A tryptophan on a loop is the most distinctive residue of this site on a DUF4174 domain-containing protein from Flavobacteriaceae. Its broad ring offers a surface for hydrophobic side chains, and its indole NH can donate a hydrogen bond. The design run against it began with a 75-residue minibinder. All structures and binding outcomes here were computed, and none was checked by experiment.

Target sequence: MKFRTLIGFSILVLLTNLINAQDLSKHQWNNRVLLIITEDTGNTVFQNQINSLNNQDQALKERKLLVYQISPTHYKIGISEHHTWTVSQKLYRQFKTEKTSFVVLLIGLDGSVKQKQDHILNPKTLFNIIDGMPMRLSEIRGNK

Starting binder: SEILKEFFEFYEELKKINPIDAEVFKELFEFFLTPGEEKDLDKVLKFFPDLSPEKREKIREFLKKVYEFKKKIQN

In silico complex, binder last:
């Protein structure tokens, strides 16, 4: 290997480690998190869940709701195609505790799981759950 | 316990002012009792936008007390 190739490889490994060191604790008190977890990204239920959130950007942003798409080997933050997939098994191993093909989790501002189900969480129900949370009511009152 | 008694006194006081603040306070109290490390009390006071500075400081001091109590039990 050439000296430049070895240096480039070391930098790539370092950058990969920085990306893989991300966790959900950084979102605490700043964002709510929706984890959409699938065994296979080709799963119809998973695809339908993602599609149901299309054109909901304002409603998601208003509620400070980040969406994670999680497979056994990758995760993606966001719904649109220009968001990139990151190689990681960590989130799947941490949050996929049951052997269902699909699960969705809603994580509140405090980092606790507020809703967990193995079927589609439609956007109206999702937003109603969030809008009933004490901290969401406080945000609406304080225009946060 | 003394912590739980103080919690109910604060909760009822807040409920008279604004029920939303009482429920926010209850959620924060439950969070500060759970396992794990979260030390940024300043980040959570933003959820009381309509309370006086004096009331927010009393909440801050109480939540700090709950955190210290939880640390004692965990050790």
């Amino acid at each position: 290997m050439k000296f430049r190739t070895l240096i480039g490889f070391s930098i790539l490994v370092l950058l990969t480690n920085l990306i893989n060191a991300q966790d959900l604790s950084k979102h605490q008190w700043n964002n709510r998190v929706l984890l959409i977890i699938t065994e296979d990204t080709g799963n119809t239920v998973f695809q339908n869940q993602i599609n149901s959130l299309n054109n909901q950007d304002q409603a998601l942003k208003e509620r400070k709701l980040l969406v994670y798409q999680i497979s056994p080997t990758h995760y993606k933050i966001g719904i649109s195609e220009h968001h990139t997939w990151t190689v990681s098994q960590k989130l799947y191993r941490q949050f996929k505790t049951e052997k269902t093909s699909f699960v969705v989790l809603l994580i509140g501002l405090d980092g606790s799981v507020k809703q967990k189900q193995d079927h589609i969480l439609n956007p109206k129900t999702l937003f109603n759950i969030i809008d009933g949370m004490p901290m969401r009511l406080s945000e609406i009152r304080g225009n946060k | 316990s003394e912590i739980l008694k103080e919690f109910f006194e604060f909760y009822e006081e807040l409920k008279k002012i604004n029920p939303i603040d009482a429920e926010v306070f209850k959620e924060l109290f439950e969070f500060f009792l759970t396992p794990g490390e979260e030390k940024d009390l300043d980040k959570v006071l933003k959820f009381f936008p309509d309370l006086s500075p004096e009331k927010r400081e009393k909440i801050r001091e109480f939540l700090k007390k709950v955190y210290e109590f939880k640390k004692k039990i965990q050790n």

The binder's second and third helices gathered around the target's Trp29. The site also included a loop bearing Asp110 and a helix running from Pro134 and Met135 to Arg141. Each mutant was made from, and compared with, the best design so far, called the template. Mutations always refer to the binder.

## Mutant 1: I20V/E23R

Predicted affinity after I20V/E23R was reduced. In the binder's second helix, Ile20 had lain against the target's Leu137, Ser138 and Arg141, whereas the shorter valine reached only Leu137. Arg23 kept the glutamate's contact with target Pro134 and added a hydrogen bond to the backbone of Gly132. Lost packing may have outweighed that bond, but neither mutation was tried alone.

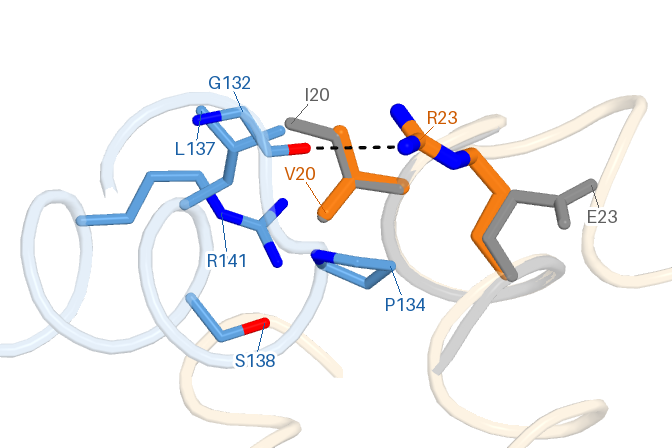
I20V/E23R near target Gly132, Pro134, Leu137, Ser138 and Arg141, with old side chains gray, new ones orange and target residues blue. Dashes in these pictures mark polar contacts in a single prediction; some don't hold up in repeat predictions, and the text doesn't count them.

## Mutant 2: V24A/K46R

With V24A/K46R, the complex was expected to be far less stable, and no reliable pose emerged. Binder Val24 had covered the target's Pro134 and Met135, while Lys46, in the third helix, had hydrogen-bonded to the backbone of target Trp29. Alanine offers less hydrophobic surface and arginine has a bulkier tip, so either could have been responsible.

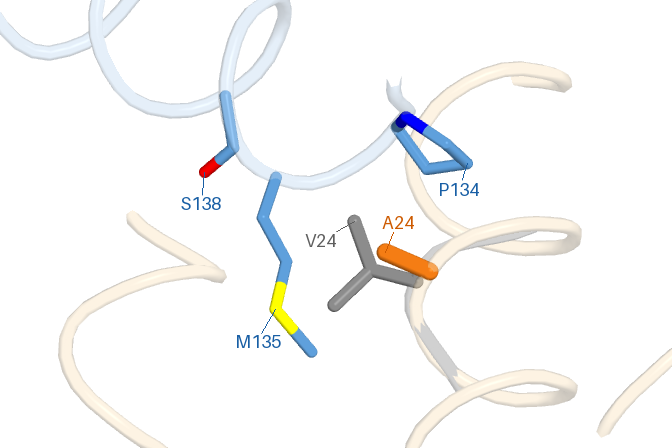
V24A overlaid on the template's pose, beside target Pro134, Met135 and Ser138.

## Mutant 3: K46D

Modelled binding deteriorated after K46D. Aspartate is short and cannot donate a hydrogen bond as lysine does, and the link to the target's Trp29 backbone disappeared. Binder Lys43 gained a hydrogen bond to target Asn30, apparently too little to compensate.

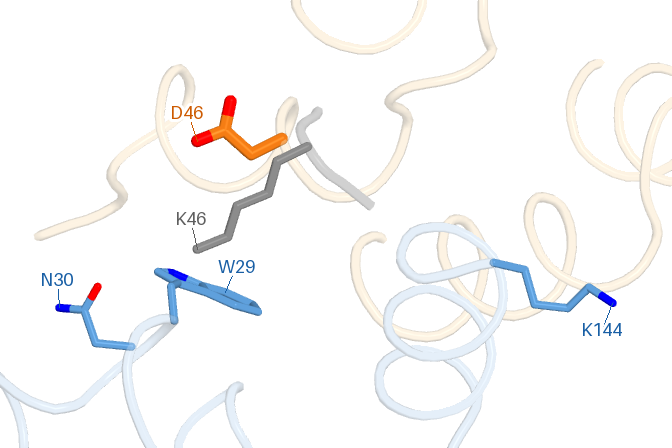
K46D with target Trp29, Asn30 and Lys144.

## Mutant 4: V44T

After V44T, the binder was predicted to hold the target more loosely than the template did. Both residues touched target Trp29 from the third helix. Threonine has nearly the shape of valine but swaps a methyl for a hydroxyl, which suggested that this spot beside the ring favored a nonpolar group.

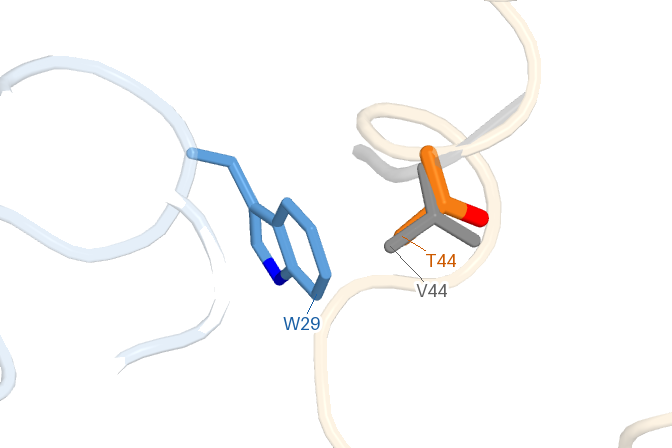
V44T beside target Trp29, with the old binder superimposed on the new pose.

## Mutant 5: E27D

For E27D, the prediction was essentially no change. Glu27, in the second helix, had touched the target's Met135 and formed a salt bridge with Lys114, but it also sat near the like charge of Asp110. The pose shifted, and the shorter aspartate touched only target Pro134. Losing an attraction and a repulsion together may have evened out.

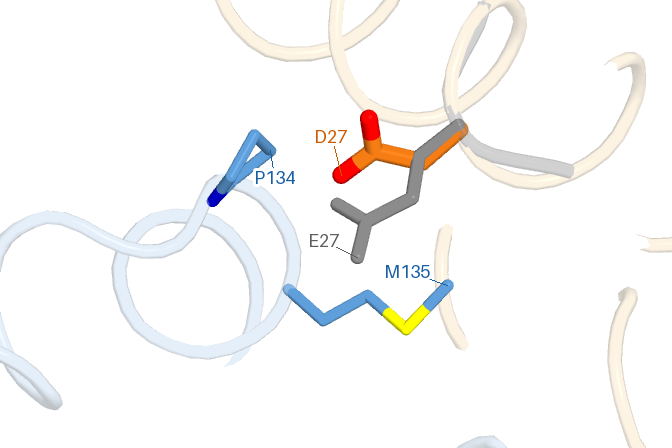
E27D near target Pro134 and Met135, with the old binder superimposed on the new pose.

## Mutant 6: E27Q/E38D

The E27Q/E38D mutant was judged equivalent to the template in computed binding. Neutral Gln27 hydrogen-bonded to the target's Asp110 and stayed against Met135, but gave up the Lys114 salt bridge. Binder Phe31 also lost touch with Asp110, so gains and losses plausibly balanced. Position 38, in the third helix, made no lasting target contact in either form.

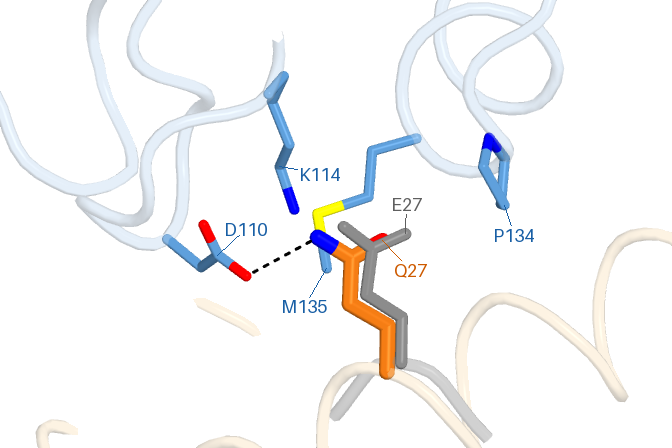
E27Q with target Asp110, Lys114, Pro134 and Met135.

## Mutant 7: E38A/F48Y

Predicted affinity after E38A/F48Y fell sharply, and the binder could not be placed with confidence. Its Glu38 had made no stable contact, and Phe48, at the end of the third helix, had only grazed target Ser138. These contacts did not explain so large a loss.

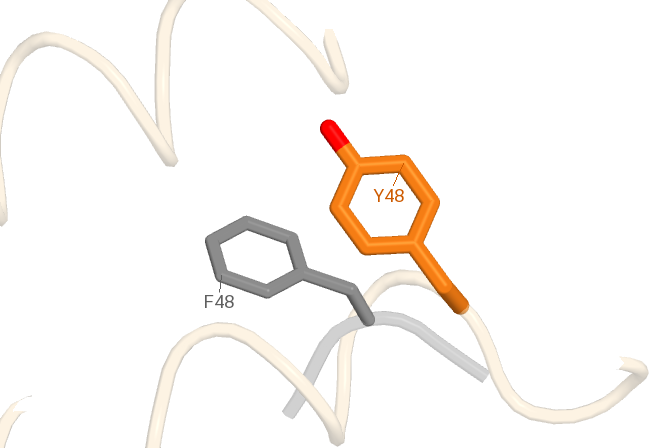
F48Y overlaid on the template's pose, with no target residue close enough to draw.

## Mutant 8: E27I/D50Q

Once the binder acquired E27I/D50Q, the modelled complex was much less stable and its pose uncertain. Isoleucine removed the charge that had paired with target Lys114. Glutamine removed the one through which Asp50, in a binder loop, had paired with target Arg141. Earlier mutants had tolerated losing the Lys114 bridge, which cast suspicion on D50Q, though a branched, nonpolar residue at 27 could also have hurt.

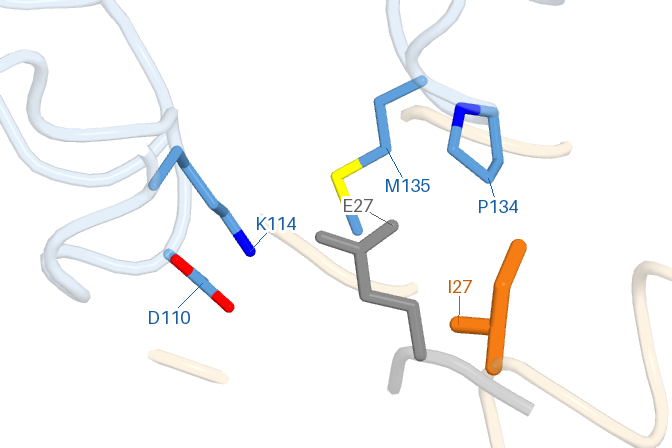
E27I overlaid on the template's pose, near target Asp110, Lys114, Pro134 and Met135.

## Mutant 9: E38T/F48M

Computed binding deteriorated after E38T/F48M, and no dependable pose was found. The same two binder positions had changed in mutant 7, and again their scant target contacts offered no explanation. Phe48 might have supported the binder's own fold, but that remained conjecture.

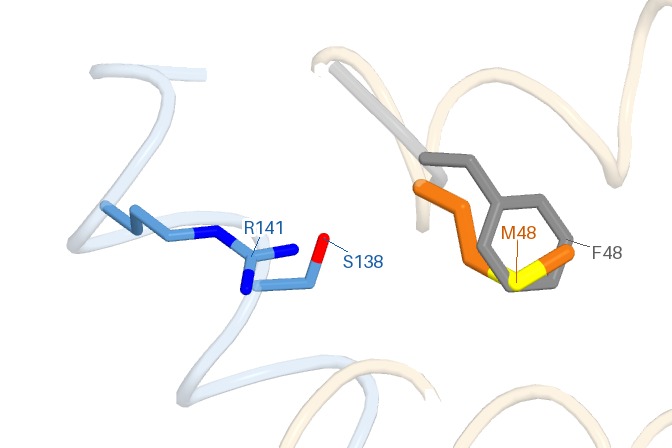
F48M overlaid on the template's pose, near target Ser138 and Arg141.

## Mutant 10: V24W

With V24W, the predicted hold on the target was far looser, with no trustworthy pose. Valine had fitted against the target's Pro134 and Met135, and the much larger indole probably had no room there. The alanine mutant had also fared badly, consistent with a need for intermediate size, although it carried a second mutation.

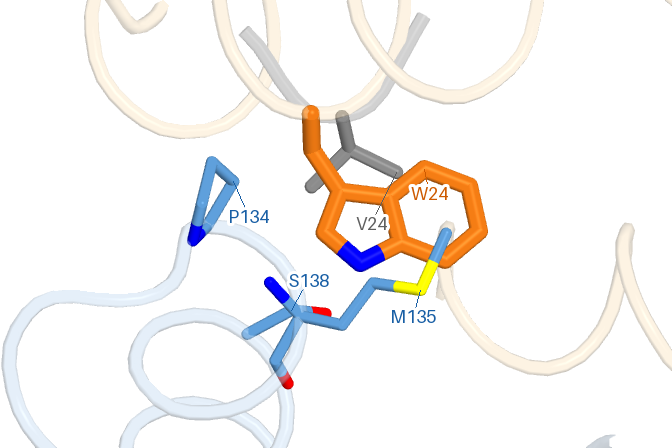
V24W overlaid on the template's pose, beside target Pro134, Met135 and Ser138.

## Mutant 11: I20E/D21L

For I20E/D21L, the forecast was much worse binding, and the binder found no clear placement. The pair reversed the chemistry of two neighbors in the second helix. A charge replaced the isoleucine lying along target Leu137, and a hydrocarbon replaced the aspartate paired with target Arg141. Either mismatch could have contributed.

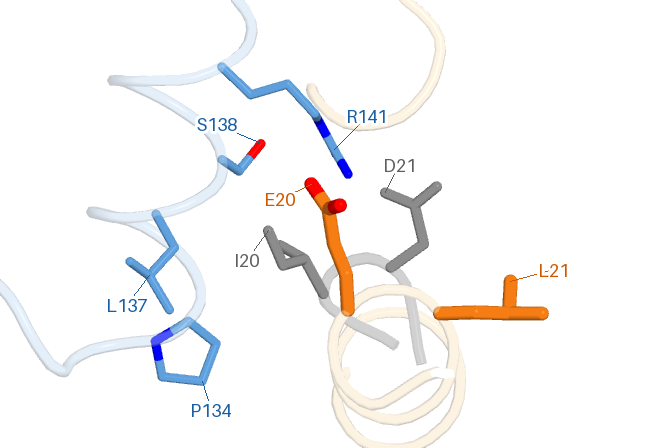
I20E/D21L overlaid on the template's pose, with target Pro134, Leu137, Ser138 and Arg141.

## Mutant 12: I17E/L41F

The I17E/L41F mutant was predicted to bind better and became the template. Neither position 17, in the first helix, nor position 41, in the third, touched the target consistently before or after. Any benefit was presumably indirect, perhaps through the packing of the binder's helices, and could not be assigned to either mutation.

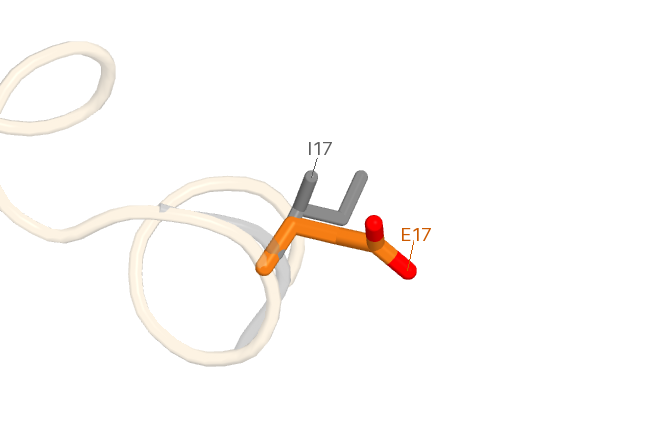
I17E, with no target residue near enough to be shown.

## Mutant 13: E27M/F48V

Expected affinity after E27M/F48V was reduced. In this template, Glu27 had touched the target's Pro134 and remained near Asp110. Methionine instead met Trp29, Asp110 and Met135, while Val48 lost phenylalanine's slight contact with target Ser138.

The pose shifted, separating binder Leu28 from target Met135, Phe47 from target Leu109, and Lys46 from its backbone partner on target Trp29. Binder Lys43 gained a hydrogen bond to target Asn30. The new contacts seemed to have come at the cost of more useful ones.

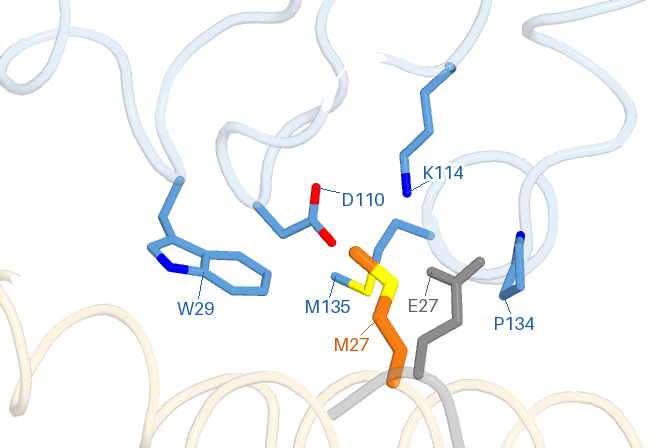
E27M with target Trp29, Asp110, Lys114, Pro134 and Met135.

## Mutant 14: K46F

With K46F, the complex was predicted to be far less stable, and its geometry was left unresolved. A phenyl ring cannot replace lysine's hydrogen bond to the target's Trp29 backbone. Together with K46D, this pointed to a need for a long, flexible donor. Arginine is also one, but it had appeared only alongside V24A.

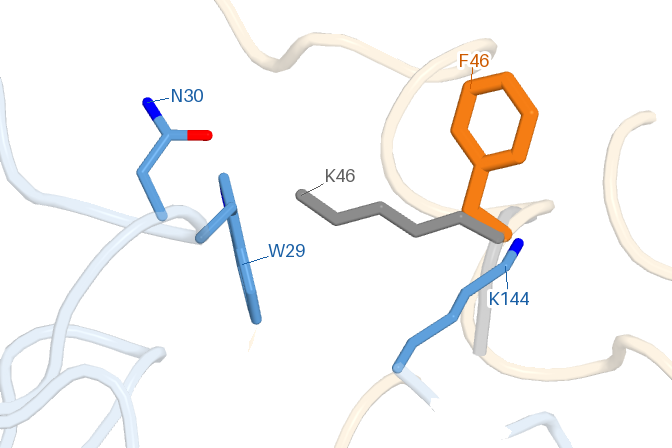
K46F overlaid on the template's pose, near target Trp29, Asn30 and Lys144.

## Mutant 15: L28F

Modelled binding deteriorated greatly after L28F. Like leucine, phenylalanine reached the target's Trp29 and Met135 from the second helix. However, the pose moved and binder Val44 came away from Trp29. The larger, rigid ring probably crowded a space that leucine had already filled.

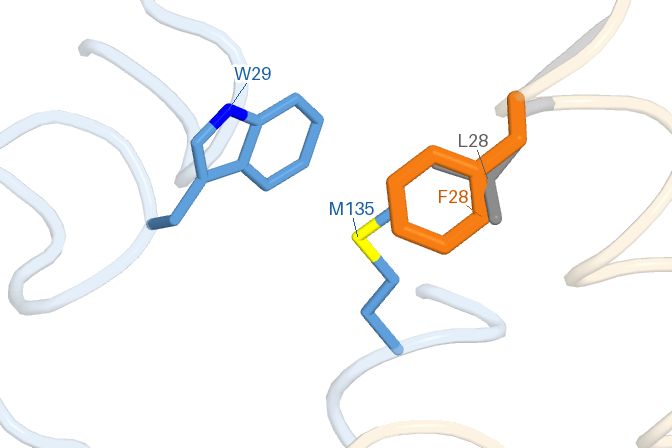
L28F with target Trp29 and Met135, the old binder superimposed on the new pose.

## Mutant 16: P35R

After P35R, the binder was expected to grip the target more tightly, and this mutant became the template. Pro35, at the end of the second helix, had made no lasting contact. The long, positive arginine reached target Asp110, forming a salt bridge with its side chain and a hydrogen bond to its backbone. Binder Asp40 also gained a hydrogen bond to target Trp29. These additions apparently outweighed the loss of the bridge between binder Asp21 and target Arg141.

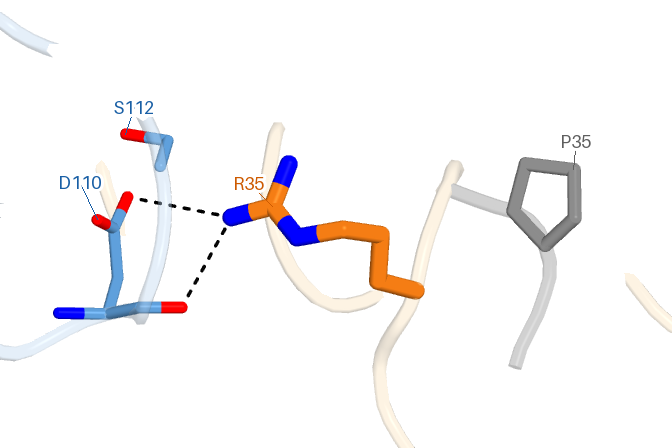
P35R with target Asp110 and Ser112.

## Mutant 17: N18D

For N18D, the likely result was no change in binding. In the loop before the second helix, the asparagine's hydrogen bond to target Arg141 became a salt bridge, and binder Asp21 regained its own bridge. With binder Asp50 already paired to that arginine, more negative charge may have added little. The template kept Asn18.

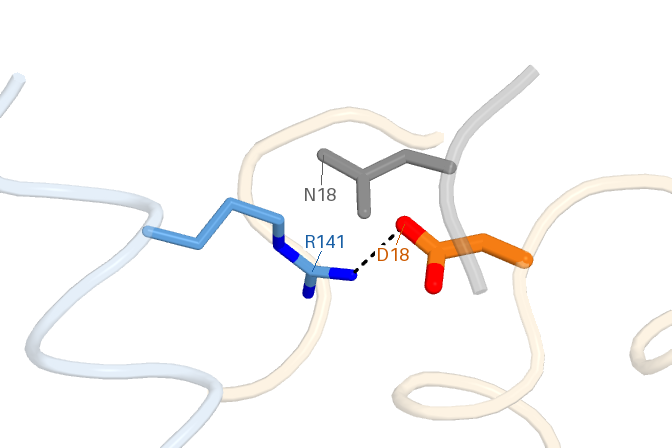
N18D beside target Arg141.

## Mutant 18: E17L/P49E

The E17L/P49E mutant was judged better in predicted binding and became the template. Binder position 17 still made no stable contact, and Glu49, in the loop after the third helix, lost proline's contact with target Gly142. The bridge from binder Asp21 to target Arg141 returned, but it had also returned in mutant 17 without benefit. The contacts therefore left the gain largely unexplained.

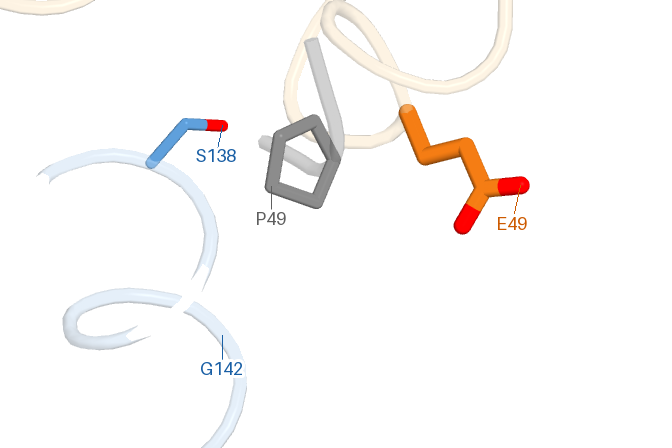
P49E near target Ser138 and Gly142.

## Mutant 19: I20F/D50E

Predicted affinity after I20F/D50E was greatly reduced. Phe20 touched only the target's Leu137, losing Ser138 and Arg141 just as valine had. Glu50 kept its charge but lost the Arg141 salt bridge and merely brushed target Gly142. Shape and reach seemed to matter even when chemical class was preserved, though the two effects were not separated.

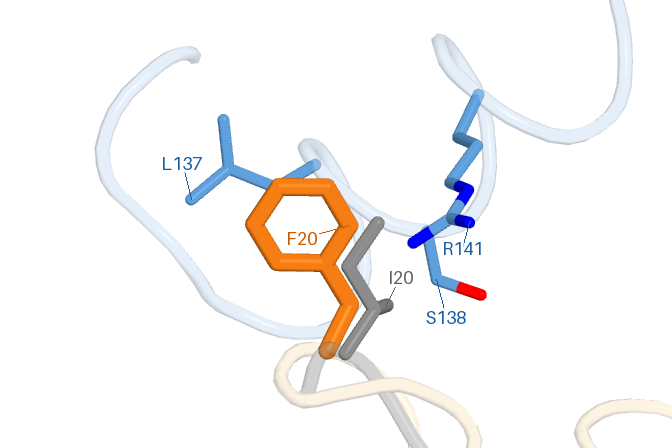
I20F with target Leu137, Ser138 and Arg141, the old binder superimposed on the new pose.

## What the predictions favored

The best design was mutant 18, which differed from the start by I17L/P35R/L41F/P49E. It was predicted to bind far better than the starting binder, with a confidently modelled interface.

Final binder: SEILKEFFEFYEELKKLNPIDAEVFKELFEFFLTRGEEKDFDKVLKFFEDLSPEKREKIREFLKKVYEFKKKIQN

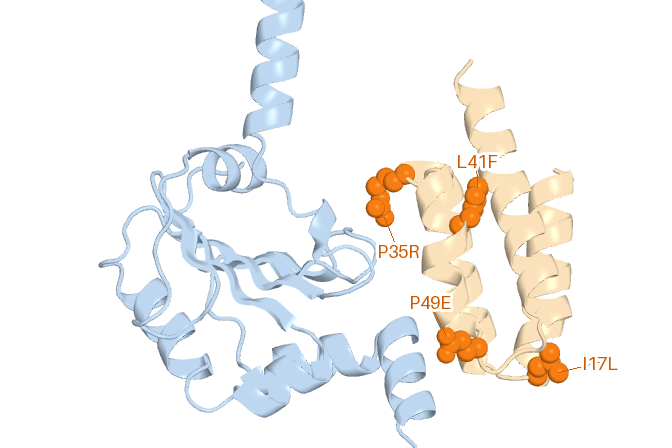
The final complex, with the target pale blue, the binder pale orange and side chains that differ from the start as orange spheres.

The predictions favored a close-fitting hydrophobic center, with binder Val24 against the target's Pro134 and Met135, and Leu28 and Val44 against its Trp29. Binder Phe31 and Phe47 also lay against that tryptophan but were never varied. Ile20 appeared to suit the target helix around Leu137, although its replacements all came with a second mutation.

Around this center, the models preferred well-placed polar groups: Lys46 for the target's Trp29 backbone, Arg35 for its Asp110, and probably Asp50 for its Arg141, supported by binder Asn18 and Asp21. Position 27 accepted glutamate, aspartate or glutamine, whereas both mutants with a nonpolar residue there fared worse.

The predictions argued against large aromatics at binder positions 24 and 28, a hydroxyl at 44, and an acid or aromatic at 46. They also gave reason for caution in replacing Phe48, since every mutant that did so lost ground despite how little that residue touched the target.